Student: The target is hemerythrin from Chitinophagaceae: MKRSPALVPLSKDHHHGLLQCWKIRYGLSHHIPLERISAYVLFSFDNELEDHFQLEEHFVFTLLPDDHPMRVRAVRQHATLRSIVERLQHARLDGNLLHGFADELDDHIRFEEREMFPYIEKISTEEALSELEKRIDAGWRQPVAQWEDEFWLNKGGL

The starting minibinder is: QFSRRLRRLLRRLRRRFPNITEYVIELLASFYELFYGDDDDDVDDEDEEYMFEFFEEYVREVQ

A model of the two together, with the target as the first chain:
């Protein structure tokens, strides 16, 4: 099943999203201080994930009716992830909160790639997908900020 | 069973990173299958090269 050109940029974002989930889980399992992991999550959200979510909410989810189960689930998952980010900014840090973020993001990416995106591609006309491609291409931006605290790397004698 | 393109990608990766572990190989294979499934007919050379670049980035991050 070839991904529609309209959704390819978002699927590429999902590649990096799965790597982000791995990095969070690595930090937790190796007892990296929670503030370092949290800072990474906040950076990744502000510089990559929020823009990705906005494109989906404005242009992809709207291809489904408001009450469609896949749209309802995707919107809820975005809201859950945003809620966790807000808690990371304003509440006491908790490893369970960071685990919850990685698990929800992983589940959300897999849901979109295996269920929602294929369904949208199946039900959409070529004209609708062509218009979607234009909207995504106009709105999608390559992240330019660099994260420096690579706590997941084995830098020889860290 | 890995697809032909995936097997080719993994052979390139093993040459690039001779010390890569089987755990990392299996993880990357699962990502490939998530994004492209089992059907090589829908994967073109540009997709394959993008995925190889992602695999390189991932191995540098993991190992």
């Amino acid at each position: 099943m070839k991904r529609s050109p309209a959704l390819v940029p978002l699927s590429k974002d999902h590649h990096h999203g799965l790597l982000q989930c791995w990095k969070i889980r690595y930090g937790l399992s190796h007892h990296i201080p929670l503030e370092r992991i949290s800072a990474y999550v906040l950076f990744s959200f502000d510089n990559e994930l929020e823009d990705h979510f906005q494109l989906e909410e404005h242009f992809v989810f709207t291809l489904l009716p408001d009450d469609h189960p896949m749209r309802v689930r995707a919107v809820r998952q975005h809201a859950t992830l945003r809620s966790i980010v807000e808690r990371l900014q304003h509440a006491r840090l908790d490893g369970n909160l960071l685990h919850g973020f990685a698990d929800e993001l992983d589940d959300h990416i897999r849901f979109e790639e295996r269920e929602m995106f294929p369904y949208i591609e199946k039900i959409s006309t070529e004209e609708a997908l062509s218009e979607l491609e234009k909207r995504i291409d106009a709105g999608w931006r390559q992240p330019v900020a660099q994260w420096e605290d690579e706590f997941w790397l084995n830098k020889g004698g860290l | 069973q890995f697809s032909r393109r995936l097997r080719r990608l993994l052979r390139r990766l093993r040459r690039r990173f001779p010390n890569i572990t089987e755990y990392v190989i299996e993880l990357l294979a699962s990502f490939y299958e998530l994004f492209y499934g089992d059907d090589d007919d829908d994967v073109d050379d540009e997709d394959e090269e993008y995925m190889f670049e992602f695999f390189e980035e991932y191995v540098r991050e993991v190992q």

Tutor: Every structure and binding outcome here is computed, and none is measured.

Student: Suppose the first trial introduces p.Phe35Met into the binder. What happens to binding?

Tutor: It probably weakens greatly. Phe35, on the binder's second helix, rests against target His14, His15, Leu18 and Glu113. With methionine, no reliable binding arrangement emerges, suggesting that a flexible chain cannot replace the flat ring. The starting design remains the parent.

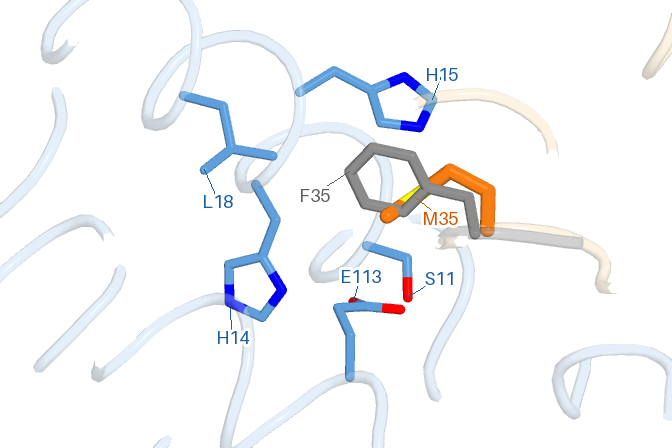
p.Phe35Met beside target His14, His15, Leu18 and Glu113, with the old side chain gray, the new orange and target residues blue. The close-ups each come from a single predicted structure, whose polar contacts are dashed; only those that persist from model to model count as bonds in the text.

Student: How do p.Leu27Asp and p.Glu61Lys alter the interaction?

Tutor: The predicted interaction is greatly diminished, with no dependable placement. Binder Leu27 grazes target Trp22, while Glu61, on the third helix, forms a salt bridge with target Lys23 and a hydrogen bond with Trp152. Lysine could repel Lys23, and aspartate may suit Trp22 poorly; either could be responsible.

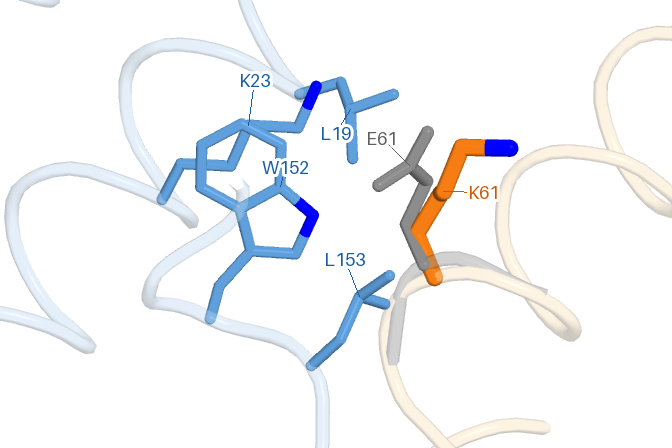
p.Glu61Lys overlaid on the parent's pose, near target Leu19, Lys23 and Trp152.

Student: What do p.Phe35Asn and p.Tyr36Gln do to affinity?

Tutor: They lower predicted affinity sharply, leaving the complex uncertain. Smaller polar groups replace both the ring at 35 and binder Tyr36, which only brushes target His15. Losing Phe35 seems the likelier cause, given the methionine result.

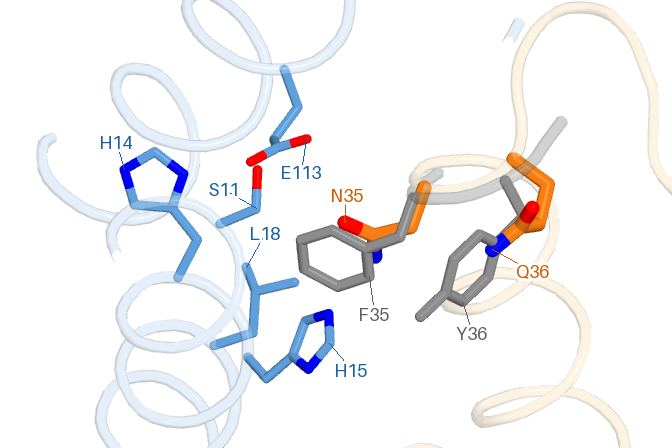
p.Phe35Asn and p.Tyr36Gln overlaid on the parent's pose, near target His14, His15 and Leu18.

Student: Is the target bound less tightly after p.Phe35Tyr and p.Asp44Asn?

Tutor: Yes, far less tightly in the prediction, again without a trustworthy pose. Tyrosine keeps the ring but adds a hydroxyl, while asparagine removes the charge that pairs the binder's loop with target Lys2. This trial cannot separate the two.

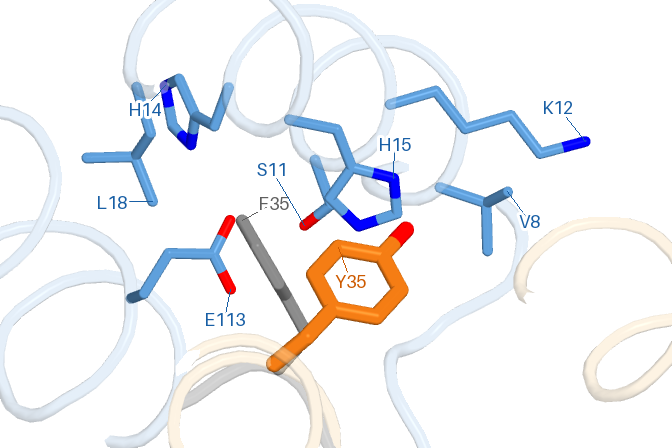
p.Phe35Tyr overlaid on the parent's pose, near target Ser11, His14, His15 and Leu18.

Student: Does p.Phe31Asp hurt or help?

Tutor: It helps predicted binding greatly, and this variant becomes the parent. Phe31, on the second helix, lies against target Leu18; aspartate instead hydrogen-bonds to target His15. Binder Tyr23 and Glu57 gain hydrogen bonds to target Trp22 and His16 respectively, and Phe35 reaches target Ser11. A small polar partner for the histidine may let the whole binder seat better.

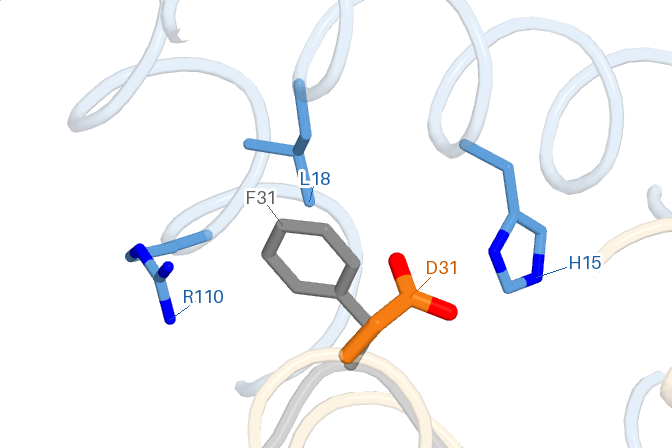
p.Phe31Asp with target His15, Leu18 and Arg110.

Student: Suppose we introduce p.Tyr58Phe and p.Val62Leu. What happens?

Tutor: Binding probably weakens greatly. These third-helix positions still touch target Leu19 and Trp22 respectively, but the new hydrogen bonds from binder Tyr23 and Glu57 vanish, and Glu61 no longer lies against target Lys23. The longer leucine might shift the helix, though neither change is isolated.

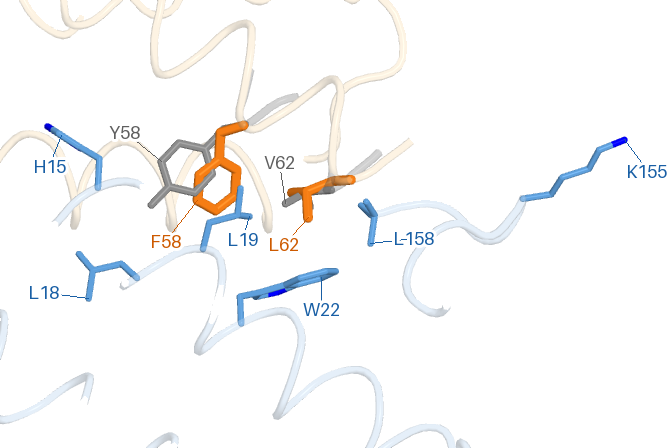
p.Val62Leu and p.Tyr58Phe with target His15, Leu19 and Trp22.

Student: How do p.Leu27Phe, p.Glu33Asp, p.Leu34Val and p.Tyr58Phe alter the interaction?

Tutor: The modelled interaction is enhanced, and all four carry forward. Position 27 extends its reach from target Trp22 to Leu18 and Leu19, and position 58 from Leu19 to His15 and His16. Previously lacking a steady partner, position 33 now forms a salt bridge with target Arg110 and a backbone hydrogen bond with Arg114. Val34 keeps target Arg110 and Glu113 but trades Arg114 for Leu18. Binder Tyr23 also settles against target Trp22, Tyr26 and His30. Broader nonpolar coverage plausibly contributes, but the credit belongs to the group.

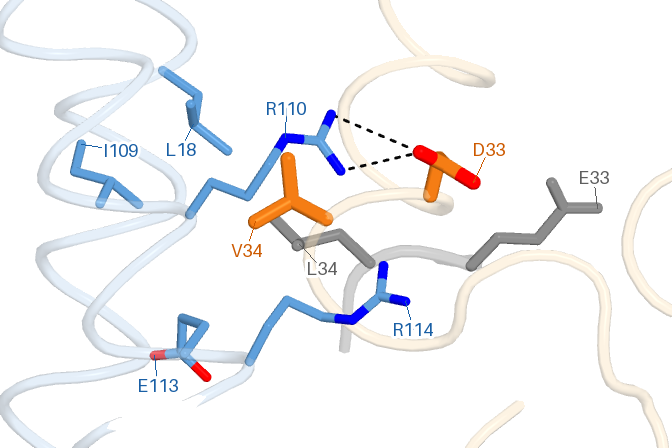
p.Leu34Val and p.Glu33Asp with target Leu18, Arg110, Glu113 and Arg114.

Student: What do p.Asp31Leu and p.Val34Tyr do to affinity?

Tutor: They lower predicted affinity steeply, and no convincing pose remains. Leucine cannot keep the hydrogen bond to target His15, and tyrosine may be too bulky for valine's place among target Leu18, Arg110 and Glu113.

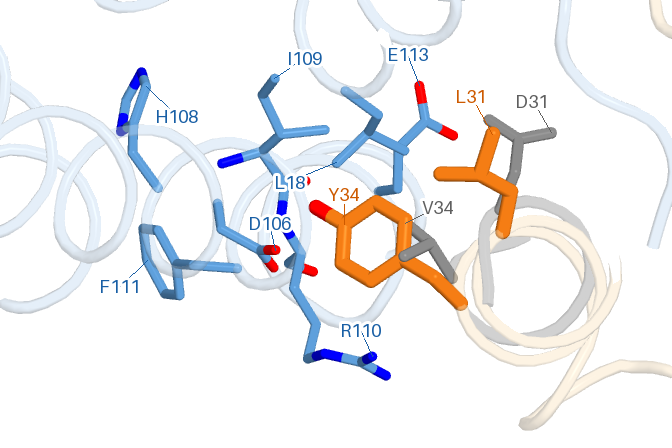
p.Val34Tyr and p.Asp31Leu overlaid on the parent's pose, near target Leu18, Arg110 and Glu113.

Student: Is the target bound less tightly after p.Val34Asp and p.Phe58Ser?

Tutor: Yes, much less tightly, as modelled. Asp34 gains a salt bridge to target Arg110 but sits by nonpolar Leu18 and near the like charge of Asp106. Ser58 only skims target Leu19, giving up the ring's hold on His15 and His16. The new ion pair apparently cannot cover these costs.

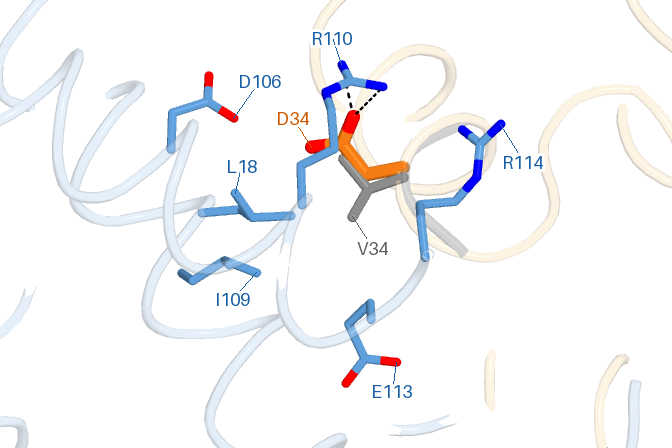
p.Val34Asp with target Leu18, Asp106 and Arg110.

Student: Do p.Phe27Met, p.Asp33Asn, p.Asp44Met and p.Phe54Met hurt or help?

Tutor: Together they hurt predicted binding. Met27 retains target Trp22 but loses Leu18 and Leu19. Asn33 hydrogen-bonds to target Arg110 in place of the salt bridge, Met44 abandons target Lys2, and Met54, on the third helix, keeps target His15 but loses Lys12. Binder Asp31 also loses its hydrogen bond, so the blame is hard to assign.

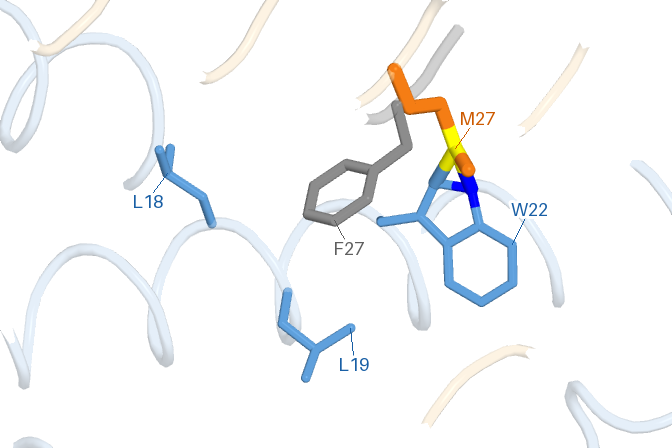
p.Phe27Met with target Leu18, Leu19 and Trp22.

Student: Suppose p.Ser30Asp goes in. What happens?

Tutor: Binding probably weakens. Ser30, on the second helix, has no steady partner, whereas aspartate forms a salt bridge with target Arg110. However, binder Asp33 loses its own bridge to that arginine, and binder Tyr23 and Phe54 lose target His30 and Lys12 respectively. The added charge seems to displace an existing pairing and shift the fit.

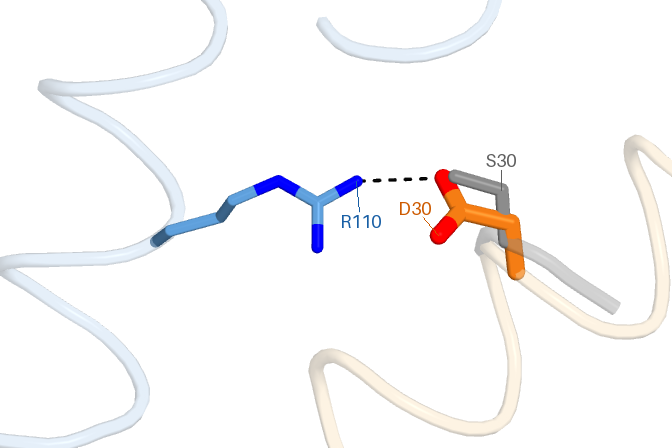
p.Ser30Asp with target Arg110.

Student: How does p.Phe35Tyr alone alter the interaction?

Tutor: It leaves predicted binding essentially unaltered, so the parent keeps phenylalanine. Tyrosine stays against target His15 and Glu113, exchanging contact with His14 and Leu18 for hydrogen bonds to the backbone of Ser11 and His15. Its earlier failure may therefore reflect the accompanying p.Asp44Asn or the different parent.

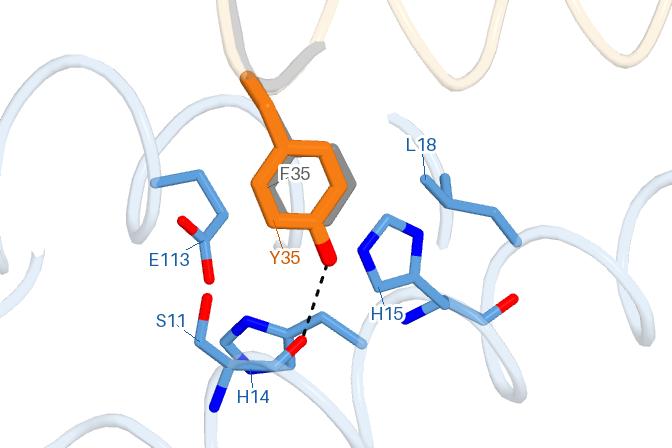
p.Phe35Tyr with target Ser11, His14, His15, Leu18 and Glu113.

Student: What does p.Asp33Asn do to affinity on its own?

Tutor: Nothing meaningful; predicted affinity holds steady, and the parent stays. A hydrogen bond replaces the salt bridge to target Arg110, and the backbone hydrogen bond with Arg114 persists. The charge seems dispensable, so this change is unlikely to explain the earlier loss alongside the methionines.

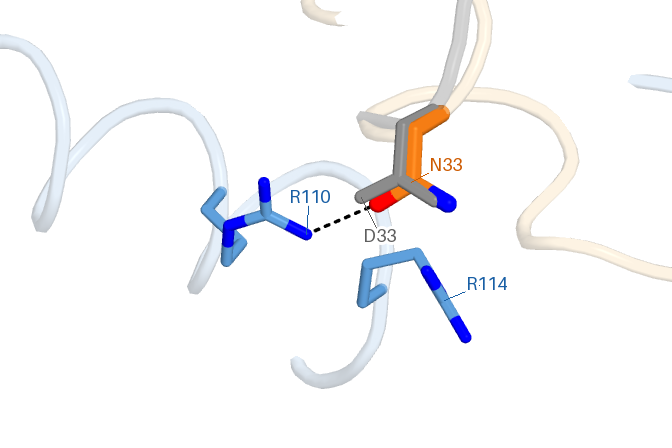
p.Asp33Asn with target Arg110 and Arg114.

Student: Is the target bound less tightly after p.Phe27Leu?

Tutor: Yes, less tightly by prediction. Leucine touches target Trp22 but misses Leu18 and Leu19, and binder Tyr23 slips off target Tyr26 and His30. This isolated reversal supports Phe27 as a contributor to the earlier gain, probably because its ring spans the nonpolar patch.

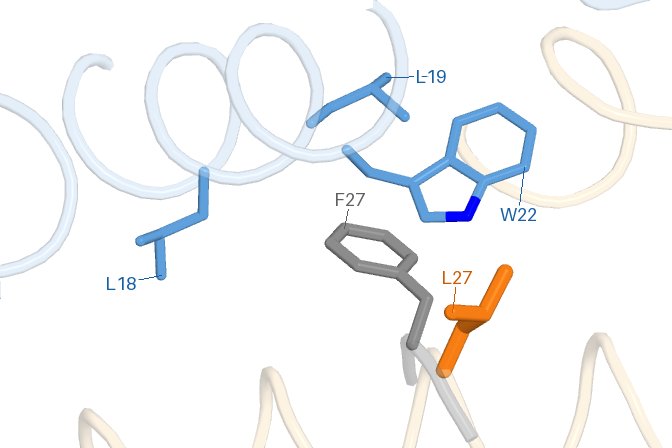
p.Phe27Leu with target Leu18, Leu19 and Trp22.

Student: Does p.Val62Ala hurt or help?

Tutor: It hurts predicted binding severely. Val62, near the binder's end, nestles against target Trp22 and Trp152; alanine reaches only Trp22. Binder Phe58 also loses target His15, and Asp33 its salt bridge. Considering the leucine trial too, valine may be just the size to hold this end in place.

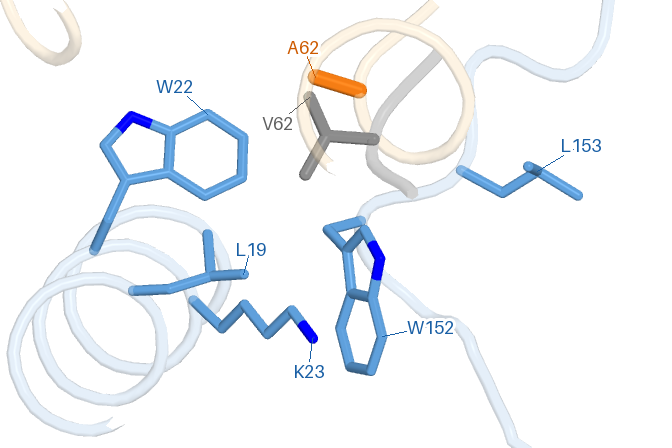
p.Val62Ala with target Trp22, Lys23 and Trp152.

Student: Suppose we introduce p.Glu46Gln, p.Met51Gln, p.Phe54Gln and p.Phe58Tyr. What happens?

Tutor: Binding probably weakens. Along the third helix, Gln46 loses a faint contact with target Lys2, while Gln51 and Gln54 merely graze target His15, which their predecessors cover. Tyr58 adds hydrogen bonds to His15 but leaves target His16. Binder Asp44 and Asp47 lose their Lys2 salt bridges too. The new hydrogen bonds apparently do not offset these losses.

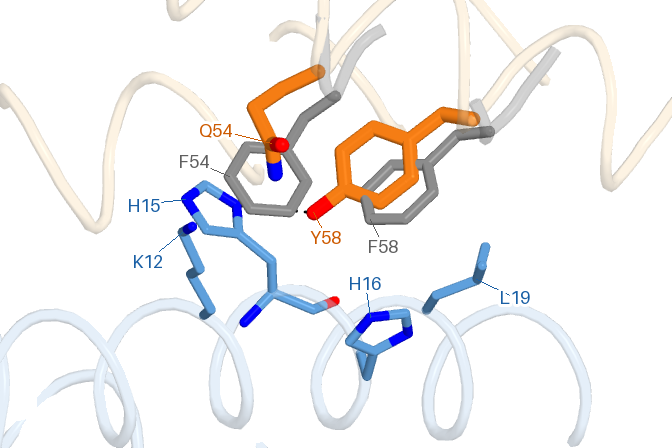
p.Phe58Tyr and p.Phe54Gln with target Lys12, His15, His16 and Leu19.

Student: How do p.Phe27Leu and p.Phe58Leu alter the interaction?

Tutor: The computed interaction is diminished. Leu27 loses target Leu18, and Leu58 keeps only target Leu19, losing His15 and His16. Binder Met51 also comes off His15. Leucine seems to cover less than the rings do, but since p.Phe27Leu is unfavorable alone, the cost at 58 is uncertain.

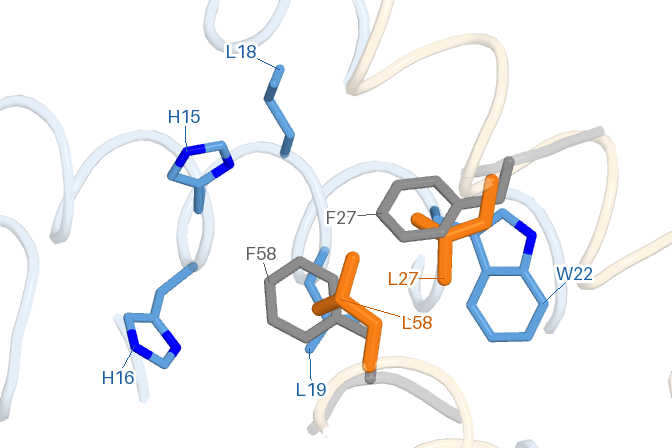
p.Phe27Leu and p.Phe58Leu with target His15, His16, Leu18, Leu19 and Trp22.

Student: What do p.Tyr23Glu and p.Phe54Ile do to affinity?

Tutor: They raise predicted affinity, and this becomes the parent. Glu23, on the second helix, keeps target Trp22 and Tyr26 but loses His30; Ile54 keeps target His15 but loses Lys12. Elsewhere, binder Asp33 gains a salt bridge to target Arg114, and Asp42 a hydrogen bond to the backbone of target Met1. The changed residues' own contacts don't explain the gain, though a slight reseating might.

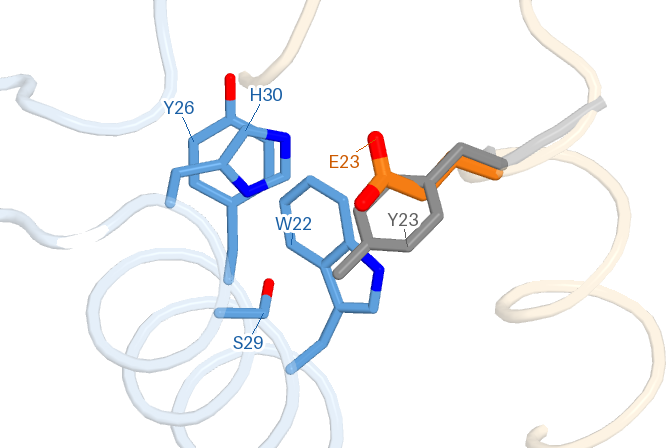
p.Tyr23Glu with target Trp22, Tyr26 and His30.

Student: Is the target bound less tightly after p.Asp31Asn and p.Asp47Gly?

Tutor: Yes, less tightly in the model. Asn31 still hydrogen-bonds to target His15, adding its backbone and touching Leu18. Gly47 loses the salt bridge to target Lys2, as does binder Asp44, and binder Tyr50 leaves target Lys12 and His15. Glycine may loosen the third helix, but the lost charge at 31 could also matter.

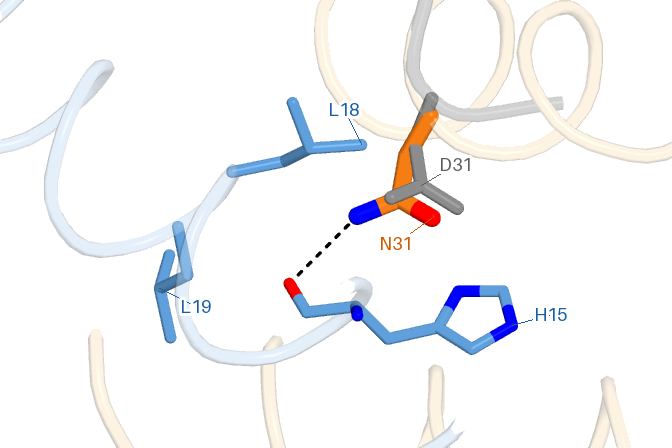
p.Asp31Asn with target His15, Leu18 and Leu19.

Student: Which design is best overall, and what does this target want?

Tutor: The best carries p.Tyr23Glu, p.Leu27Phe, p.Phe31Asp, p.Glu33Asp, p.Leu34Val, p.Phe54Ile and p.Tyr58Phe. It is predicted to bind far better than the start, with a confidently modelled interface.

Its sequence is: QFSRRLRRLLRRLRRRFPNITEEVIEFLASDYDVFYGDDDDDVDDEDEEYMFEIFEEFVREVQ

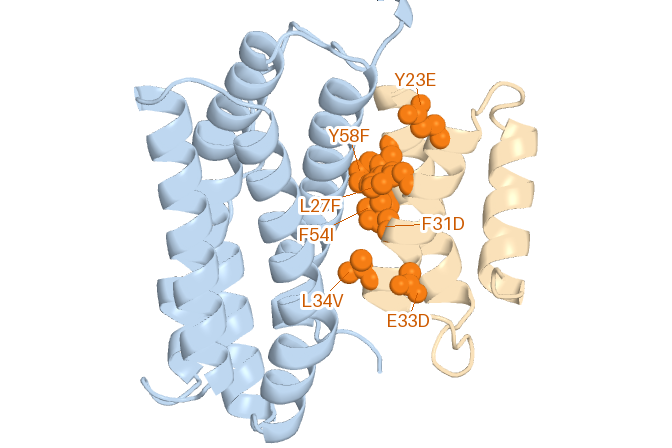
The whole final complex, target pale blue and binder pale orange, with side chains that differ from the start as orange spheres.

Tutor: The predictions favor surrounding target His15 with a hydrogen-bonding aspartate at binder position 31, an aromatic ring at 35, and Tyr50, Met51, Ile54 and Phe58 from the third helix. They favor phenylalanine at 27 across target Leu18, Leu19 and Trp22, and valine at 62 against Trp22 and Trp152.

At the edges, they favor compact Val34, and aspartate or asparagine at 33 facing target Arg110. Binder Asp44 and Asp47 near target Lys2, and Glu61 near target Lys23, look worth keeping, though that evidence comes from combined changes.

They disfavor replacing the rings at 27 or 35 with nonaromatic side chains, shrinking Val62, and adding an acid at 30. Less certainly, they argue against large nonpolar groups at 31, tyrosine or aspartate at 34, serine at 58, lysine at 61 and leucine at 62.